# Side-chain requirements of a nanobody against a response regulator

An aspartate at the end of a β-strand is the most distinctive residue of the site studied here, a charged group following a run of hydrophobic side chains. The target was a response regulator from Pseudomonadota, possibly a single domain of the full protein, and the binder was a 125-residue nanobody. Every structure and every gain, loss or tie described below was computed rather than measured.

Target sequence: MNATSSPRQDRIVVVDDDARIRDLLRRYLTQEGFDVLLAEDAKALARLQTRETIDLIVLDLMLPGKDGLSICR

Starting nanobody: DVQLVESGGGLVQPGGSLRLSCAASGRTSSIFAMGWFRQAPGKEREFVVAIVGRFILKDAVSLEGRFTISRDNAKNTVYLQINSLRPEDTAVYYCASGNSPRSLLRRRPENLDYWGQGTLVTVSS

Computed backbone of the complex, before any changes:
Amino acid sequence: MNATSSPRQDRIVVVDDDARIRDLLRRYLTQEGFDVLLAEDAKALARLQTRETIDLIVLDLMLPGKDGLSICR
Amino acid sequence: DVQLVESGGGLVQPGGSLRLSCAASGRTSSIFAMGWFRQAPGKEREFVVAIVGRFILKDAVSLEGRFTISRDNAKNTVYLQINSLRPEDTAVYYCASGNSPRSLLRRRPENLDYWGQGTLVTVSS
């Protein structure tokens, strides 16, 4: 029942093309206890995924693109 | 307060697709986050994907991009499109909602305020 090693912080990548949004989310998610990485687009995200262990991804629904949106609106 | 109703589950063959729906009613203006969890027999309920505010929260490794969430705000409904179904996707799929961003950031069922009854997805082997 004794102390176990604390798990590592979840590492989360914020993907957004607006630097102000990325910085706002980084600040909020760091305060919530996440280890935060930033990516401006999908290419940057893909590069991070090859080099880092990433647990979670945050994507902006308002971005034109693929995840969470139908191509035929 | 908030009622969540899932639909769209069923029996499918491997490689098939399903679209699950979760319709919210009641005090829906208080909903900040909605998402999907699943529970296979003998396993704990696990996070699938969620919409939190205007953002999608997804697991970077699991599910291999086969799961896509979308939202229809006019109907207070979120959808889960599941493609390339595999036998290990067999589970009861639950919709859950919370009133704050913190509700889903940890992806833990105990942090959610409202749950649907679940819809069963069975992928034949």
């Amino acid at each position: 029942m004794n102390a176990t090693s604390s798990p590592r912080q979840d590492r989360i990548v914020v993907v957004d093309d607006d630097a102000r949004i990325r910085d706002l989310l980084r600040r909020y998610l760091t305060q919530e206890g996440f280890d935060v990485l930033l990516a401006e687009d999908a290419k940057a995200l893909a590069r991070l995924q090859t080099r880092e262990t990433i647990d979670l991804i945050v994507l902006d629904l308002m971005l034109p693109g693929k995840d969470g949106l139908s191509i035929c609106r | 307060d908030v009622q969540l109703v899932e639909s769209g589950g069923g029996l499918v063959q491997p490689g098939g697709s399903l679209r699950l729906s979760c319709a919210a009613s009641g005090r829906t203006s208080s909903i900040f986050a909605m998402g999907w969890f699943r529970q296979a027999p003998g396993k704990e309920r696990e996070f699938v994907v969620a919409i939190v505010g205007r953002f999608i929260l997804k697991d970077a490794v699991s599910l291999e991009g086969r799961f896509t969430i979308s939202r229809d705000n006019a109907k207070n409904t979120v959808y889960l499109q599941i493609n390339s179904l595999r036998p290990e996707d067999t589970a009861v799929y639950y919709c859950a909602s919370g009133n704050s961003p913190r509700s889903l950031l940890r992806r833990r069922p105990e942090n959610l305020d409202y749950w649907g009854q679940g819809t069963l997805v069975t992928v034949s082997s």

Residues are numbered sequentially along each chain, without antibody numbering conventions. In the starting model, the binder's CDR2 lay along the target strand ending in Asp60, while CDR3 met a neighbouring helix and loops. Each variant was made from, and compared with, the best design available at that point, called the template. All swaps refer to the binder.

## 1. Arg54Asn and Phe55Asn

When Arg54Asn and Phe55Asn were modelled together in CDR2, the complex was severely destabilized. In the template, Arg54 formed a salt bridge with target Asp60 and a backbone hydrogen bond with target Leu61, while Phe55 rested against the target's Ile21, Leu25, Val58, Leu59 and Asp60. The variant could not be placed reliably on the target, so its contacts were unknown. Asparagine offers neither a positive charge nor a broad nonpolar face, but the loss could not be apportioned between the swaps.

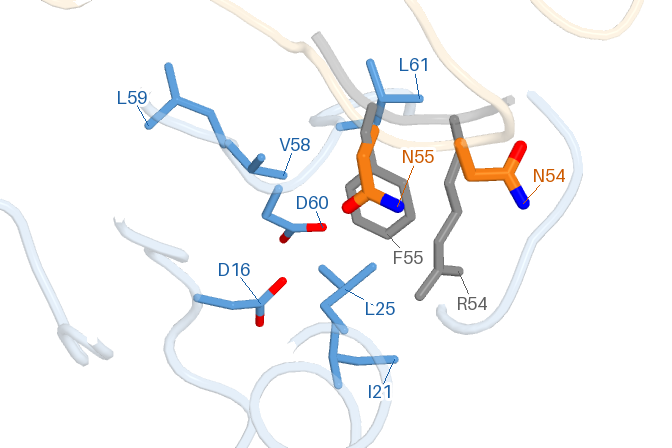
Arg54Asn and Phe55Asn near target Ile21, Leu25, Val58, Asp60 and Leu61, with old side chains in gray, new ones in orange and target residues in blue. The close-ups each come from a single predicted structure, whose polar contacts are dashed; the text counts only contacts that most of the models share.

## 2. Gly53Ala

With Gly53Ala in CDR2, the binder was predicted to underperform the template. Neither residue made a lasting contact with the target, so the interface offered no direct explanation. Glycine tolerates backbone angles that alanine disfavours, and the loop may have needed that freedom.

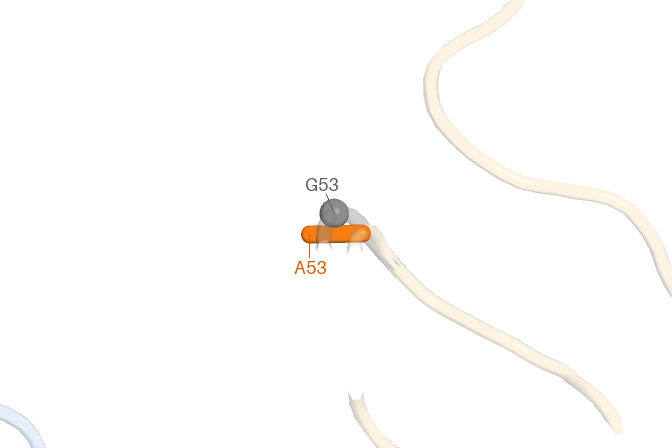
Gly53Ala, with no target residue close enough to be drawn.

## 3. Leu105Ile

Leu105Ile, in CDR3, tied with the template in predicted binding. Leucine touched target Leu29, Glu32 and Phe34; isoleucine kept the hydrophobic partners and gave up Glu32. The nonpolar contacts appeared to be what mattered, and either isomer could supply them. The starting design remained the template.

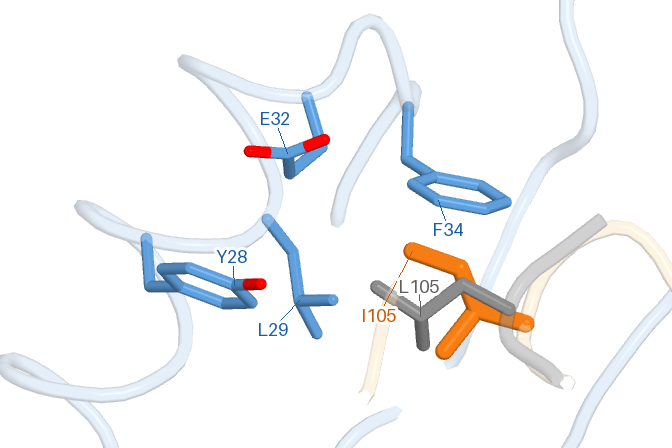
Leu105Ile beside target Tyr28, Leu29, Glu32 and Phe34.

## 4. Arg54Met

Incorporating Arg54Met reduced predicted affinity. Methionine preserved the backbone hydrogen bond to target Leu61 but could not form the salt bridge with target Asp60. Because methionine is also long and flexible, the comparison suggested that the charged tip of arginine was the useful part.

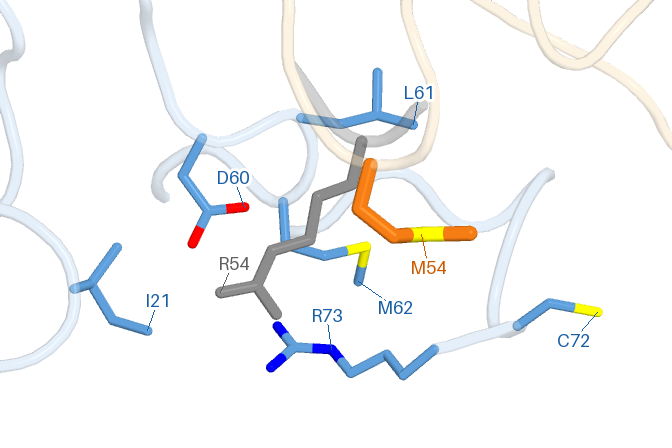
Arg54Met near target Asp60, Leu61 and Met62.

## 5. Ile56Tyr

When introduced into CDR2, Ile56Tyr impaired modelled binding. Tyrosine retained the isoleucine's backbone hydrogen bond to target Leu59 and its contact with target Leu61, and additionally leaned on Leu59. The added contact therefore brought no net benefit. A compact, β-branched side chain may have suited this strand pairing better than a ring.

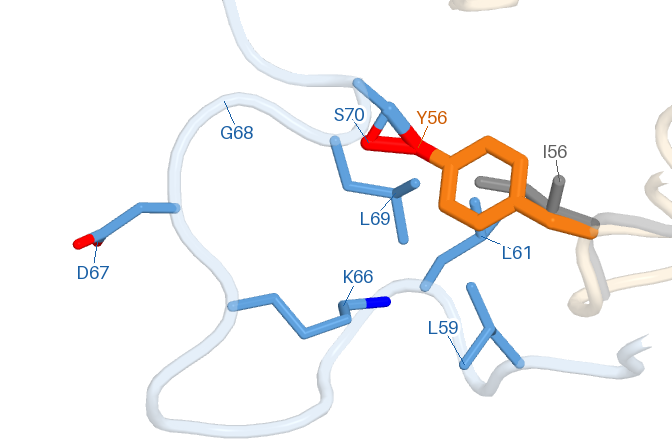
Ile56Tyr near target Leu59, Leu61 and Leu69.

## 6. Pro101Phe

Modelling Pro101Phe in CDR3 gave a more stable complex. Proline had rested on Tyr28 in the target helix, whereas phenylalanine reached Val58 on the target strand. The larger ring plausibly covered more of the hydrophobic surface between helix and strand, although removing proline's backbone constraint could also have helped. This variant became the template.

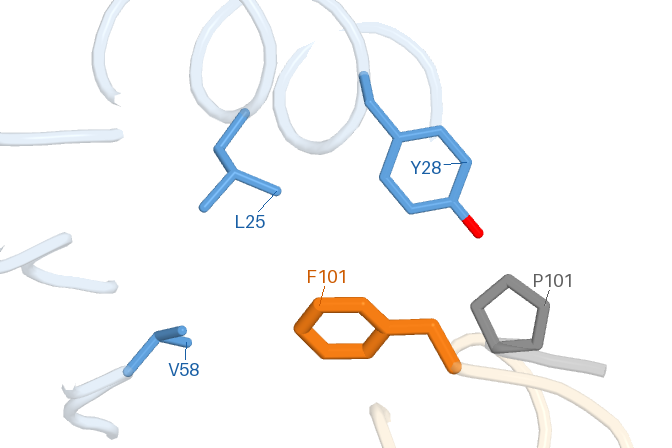
Pro101Phe with target Leu25, Tyr28 and Val58.

## 7. Phe55Arg

A binder carrying Phe55Arg was expected to fall far short of the template. Arginine formed salt bridges with target Asp16 and Asp60 and still touched Val58, but it lost the phenylalanine's contacts with target Ile21, Leu25 and Leu59. The binder also shifted, and its Arg106 left target Phe34. New charge pairs evidently did not repay the loss of an aromatic ring from a largely hydrophobic pocket.

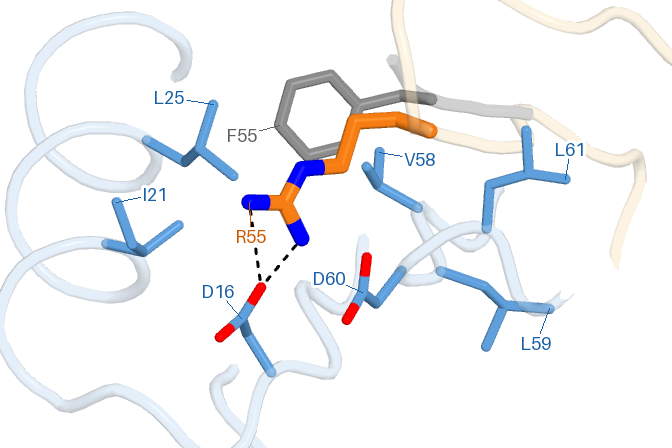
Phe55Arg among target Asp16, Ile21, Leu25, Val58 and Asp60.

## 8. Arg107Lys

Between Arg107Lys and the template, the predicted advantage went to the template. This CDR3 arginine lay against target Leu56 and formed a salt bridge with target Asp10. Lysine kept only the Leu56 contact. Positive charge alone was thus insufficient, perhaps because the bridge required the longer reach and forked geometry of the guanidinium group.

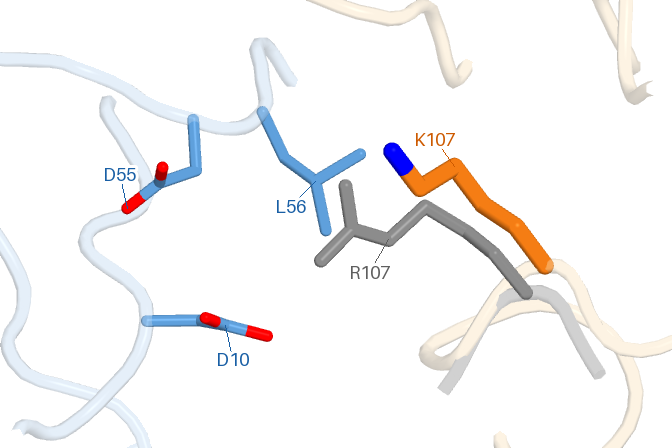
Arg107Lys near target Asp10, Asp55 and Leu56.

## 9. Leu105Glu

Incorporating Leu105Glu lowered computed affinity. Glutamate abandoned target Leu29, Glu32 and Phe34 and only grazed target Asp10. In the shifted pose, binder Phe101 moved from target Val58 onto Leu29 and Phe34, while binder Arg106 lost Phe34 and exchanged its hydrogen bond to the Glu32 backbone for one to the backbone of target Arg8. A carboxylate probably fitted poorly on a hydrophobic patch flanked by acidic residues that had readily accepted isoleucine.

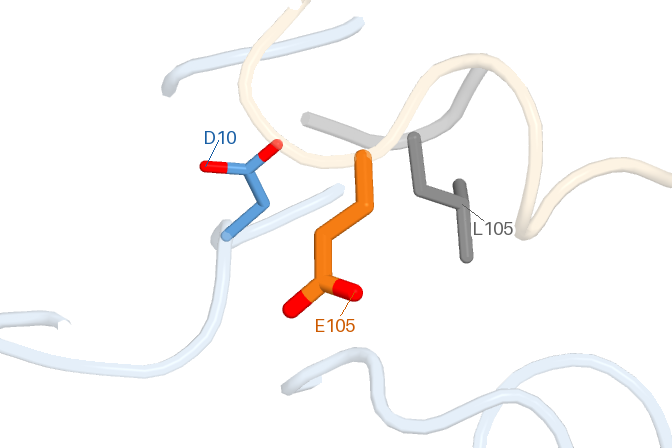
Leu105Glu near target Asp10, with the old binder laid onto the new pose.

## 10. Arg107His

Placed in this binder, Arg107His greatly weakened predicted binding. Like lysine, histidine stayed on target Leu56 without bridging to target Asp10. Its shortness and mostly neutral charge could account for the missing bridge, but the contacts did not show why the penalty exceeded that of lysine.

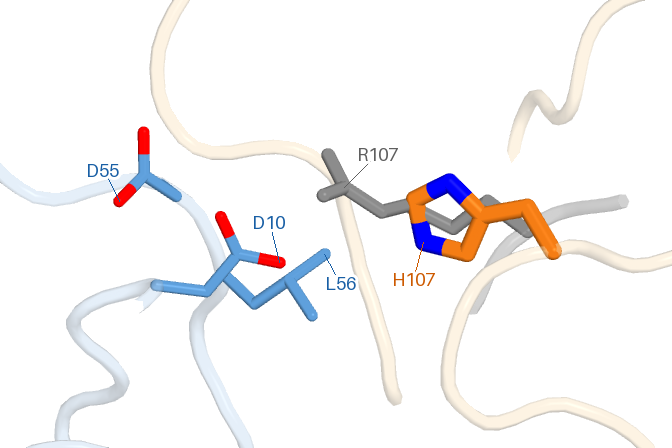
Arg107His near target Asp10, Asp55 and Leu56.

## 11. Ile51Glu and Phe55Leu

When Ile51Glu and Phe55Leu were modelled together, the complex lost much of its stability. Position 51 in CDR2 only brushed target Leu61, before and after. Leu55 retained target Leu25, Val58 and Asp60 and gained Ile71, but lost Ile21 and Leu59. Elsewhere, binder Ile56 gained a contact with target Leu59 and Phe101 with target Leu29, while Leu105 left target Glu32. Leucine may have underfilled the pocket, or glutamate may have disturbed the support of CDR2; the pair did not distinguish these possibilities.

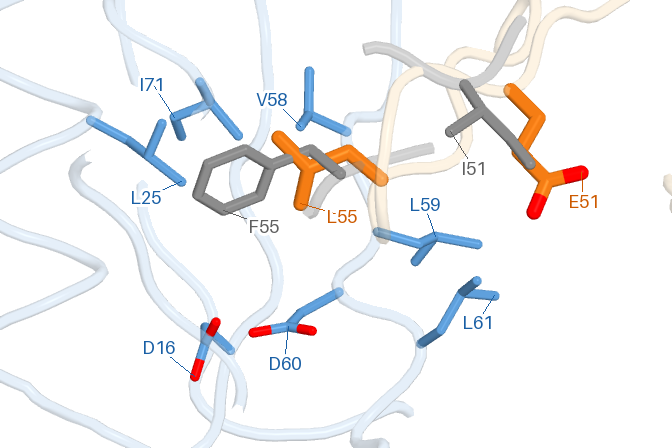
Ile51Glu and Phe55Leu near target Leu25, Val58, Asp60, Leu61 and Ile71.

## 12. Leu112Met

With Leu112Met in CDR3, the binder was predicted to track the template closely. Neither side chain engaged the target consistently, and a new contact between binder Ile56 and target Leu59 made no evident difference. A conservative swap away from the interface appeared to be tolerated, and it was not carried forward.

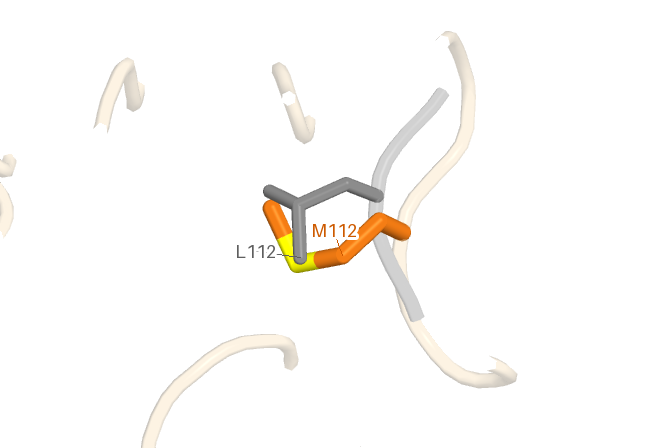
Leu112Met, with no target residue near enough to be shown.

## 13. Lys58Ile

Set against the template, Lys58Ile held the advantage in predicted binding. The CDR2 backbone hydrogen bond to target Ile57 persisted, although the side-chain contact with that residue was absent in this model. Binder Leu57 gained target Val58, and binder Leu105 exchanged target Glu32 for Tyr28. Direct contacts at position 58 thus did not explain the gain. Isoleucine favours an extended backbone and may have steadied the pairing with the hydrophobic target strand. The template now carried Pro101Phe and Lys58Ile.

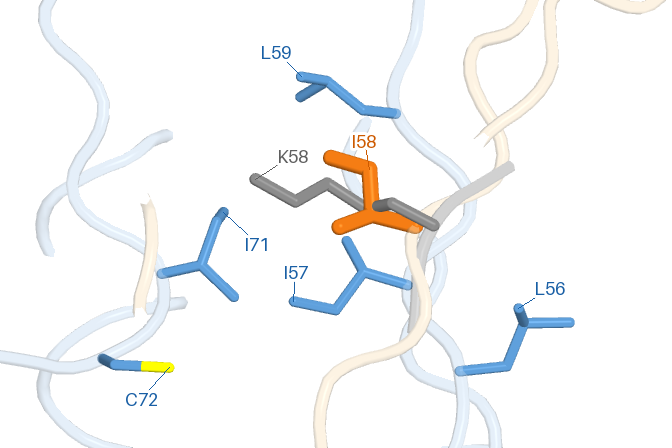
Lys58Ile near target Leu56, Ile57, Leu59 and Ile71.

## 14. Arg107Glu

Incorporating Arg107Glu decreased the expected affinity. Glutamate lost the salt bridge to target Asp10 and made only marginal contact with target Asp55 and Leu56, as might be expected of an acid among acids. Binder Arg106 took over the bridge to Asp10, and binder Ile56 gained target Leu59. This compensation may explain why charge reversal cost less than histidine had, although the templates differed.

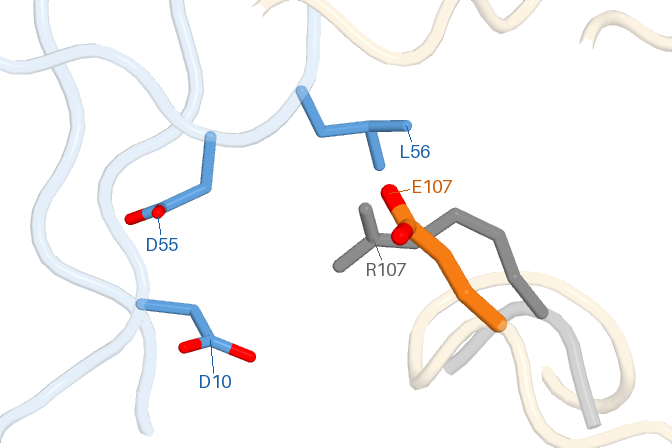
Arg107Glu near target Asp10, Asp55 and Leu56.

## 15. Ile56His

When introduced into the template, Ile56His impaired computed binding. Histidine kept the backbone hydrogen bond to target Leu59 and the contact with target Leu61. Binder Ile58 gained target Leu59 and Arg107 hydrogen-bonded to the backbone of target Asp55, while Leu105 lost target Tyr28. These changes gave no clear cause. Together with the tyrosine result, however, the outcome suggested that this leucine-lined position preferred an aliphatic side chain to a polar ring.

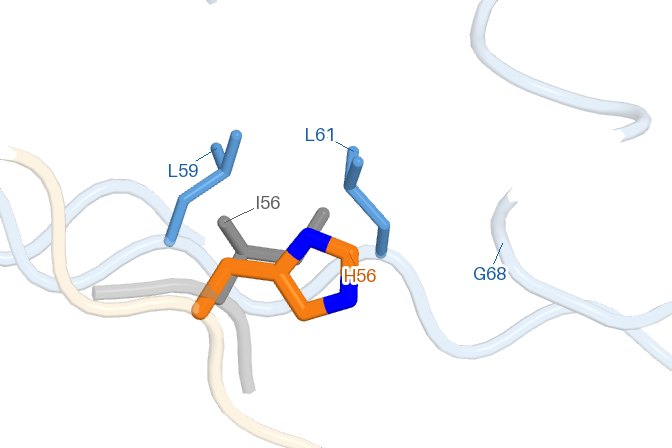
Ile56His near target Leu59, Leu61 and Gly68.

## 16. Phe55Tyr and Leu57Phe

When Phe55Tyr and Leu57Phe were modelled together in CDR2, the complex was stabilized. Tyr55 gave up target Ile21 but kept Leu25, Val58, Leu59 and Asp60, and its hydroxyl could now hydrogen-bond to target Asp16. Phe57 covered target Leu56 as well as the Val58 that leucine had touched. Binder Thr68, in the framework, gained target Leu69, while Phe101 left Val58. Unlike arginine, tyrosine reached the acidic rim while keeping a ring in the pocket. Either that or the broader coverage by Phe57 could have produced the gain, and both swaps were retained.

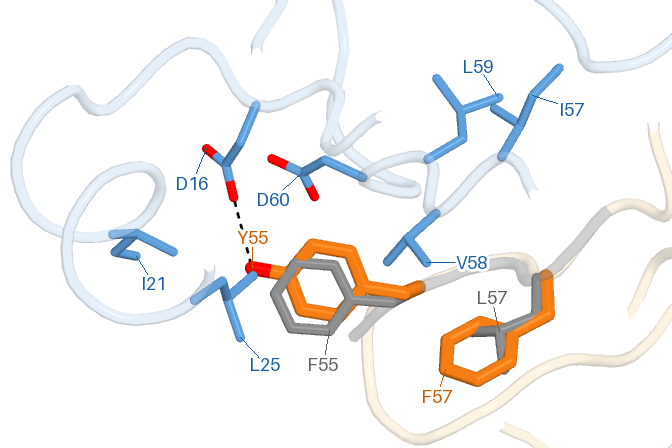
Phe55Tyr and Leu57Phe with target Asp16, Leu25, Val58, Leu59 and Asp60.

## The resulting design

The best design combined Phe55Tyr, Leu57Phe, Lys58Ile and Pro101Phe. It was predicted to bind far better than the starting nanobody, and its interface was modelled with confidence. In that model, binder Phe101 rested on target Tyr28, and binder Ile58 touched target Ile57.

Final nanobody: DVQLVESGGGLVQPGGSLRLSCAASGRTSSIFAMGWFRQAPGKEREFVVAIVGRYIFIDAVSLEGRFTISRDNAKNTVYLQINSLRPEDTAVYYCASGNSFRSLLRRRPENLDYWGQGTLVTVSS

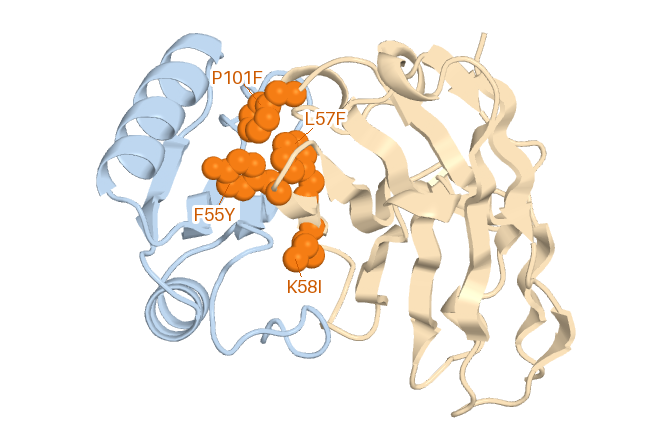
The whole final complex, with the target in pale blue, the binder in pale orange and the side chains that differ from the start as orange spheres.

## What the target asked of a binder

The predictions favoured a CDR2 that paired with the target strand, with backbone hydrogen bonds from binder positions 54, 56 and 58 to target Leu61, Leu59 and Ile57, continued by framework Ala60 to target Asp55. Along this stretch they favoured isoleucine at 56 and 58 and an aromatic ring at 55, in the pocket around target Leu25 and Val58. Tyr55 and Phe57 were supported only as a pair. In CDR3, the models preferred phenylalanine to proline at 101 and accepted leucine or isoleucine at 105, against target Leu29 and Phe34.

Around this hydrophobic centre, the predictions favoured arginine at 54 for target Asp60 and at 107 for target Asp10, where even lysine fell short. Binder Arg102 and Arg106 also engaged target Glu32, but neither was varied. The models argued against removing the arginines at 54 and 107, replacing Gly53 with alanine, putting polar rings at 56, and introducing charge at 55 or 105, even where it created new salt bridges.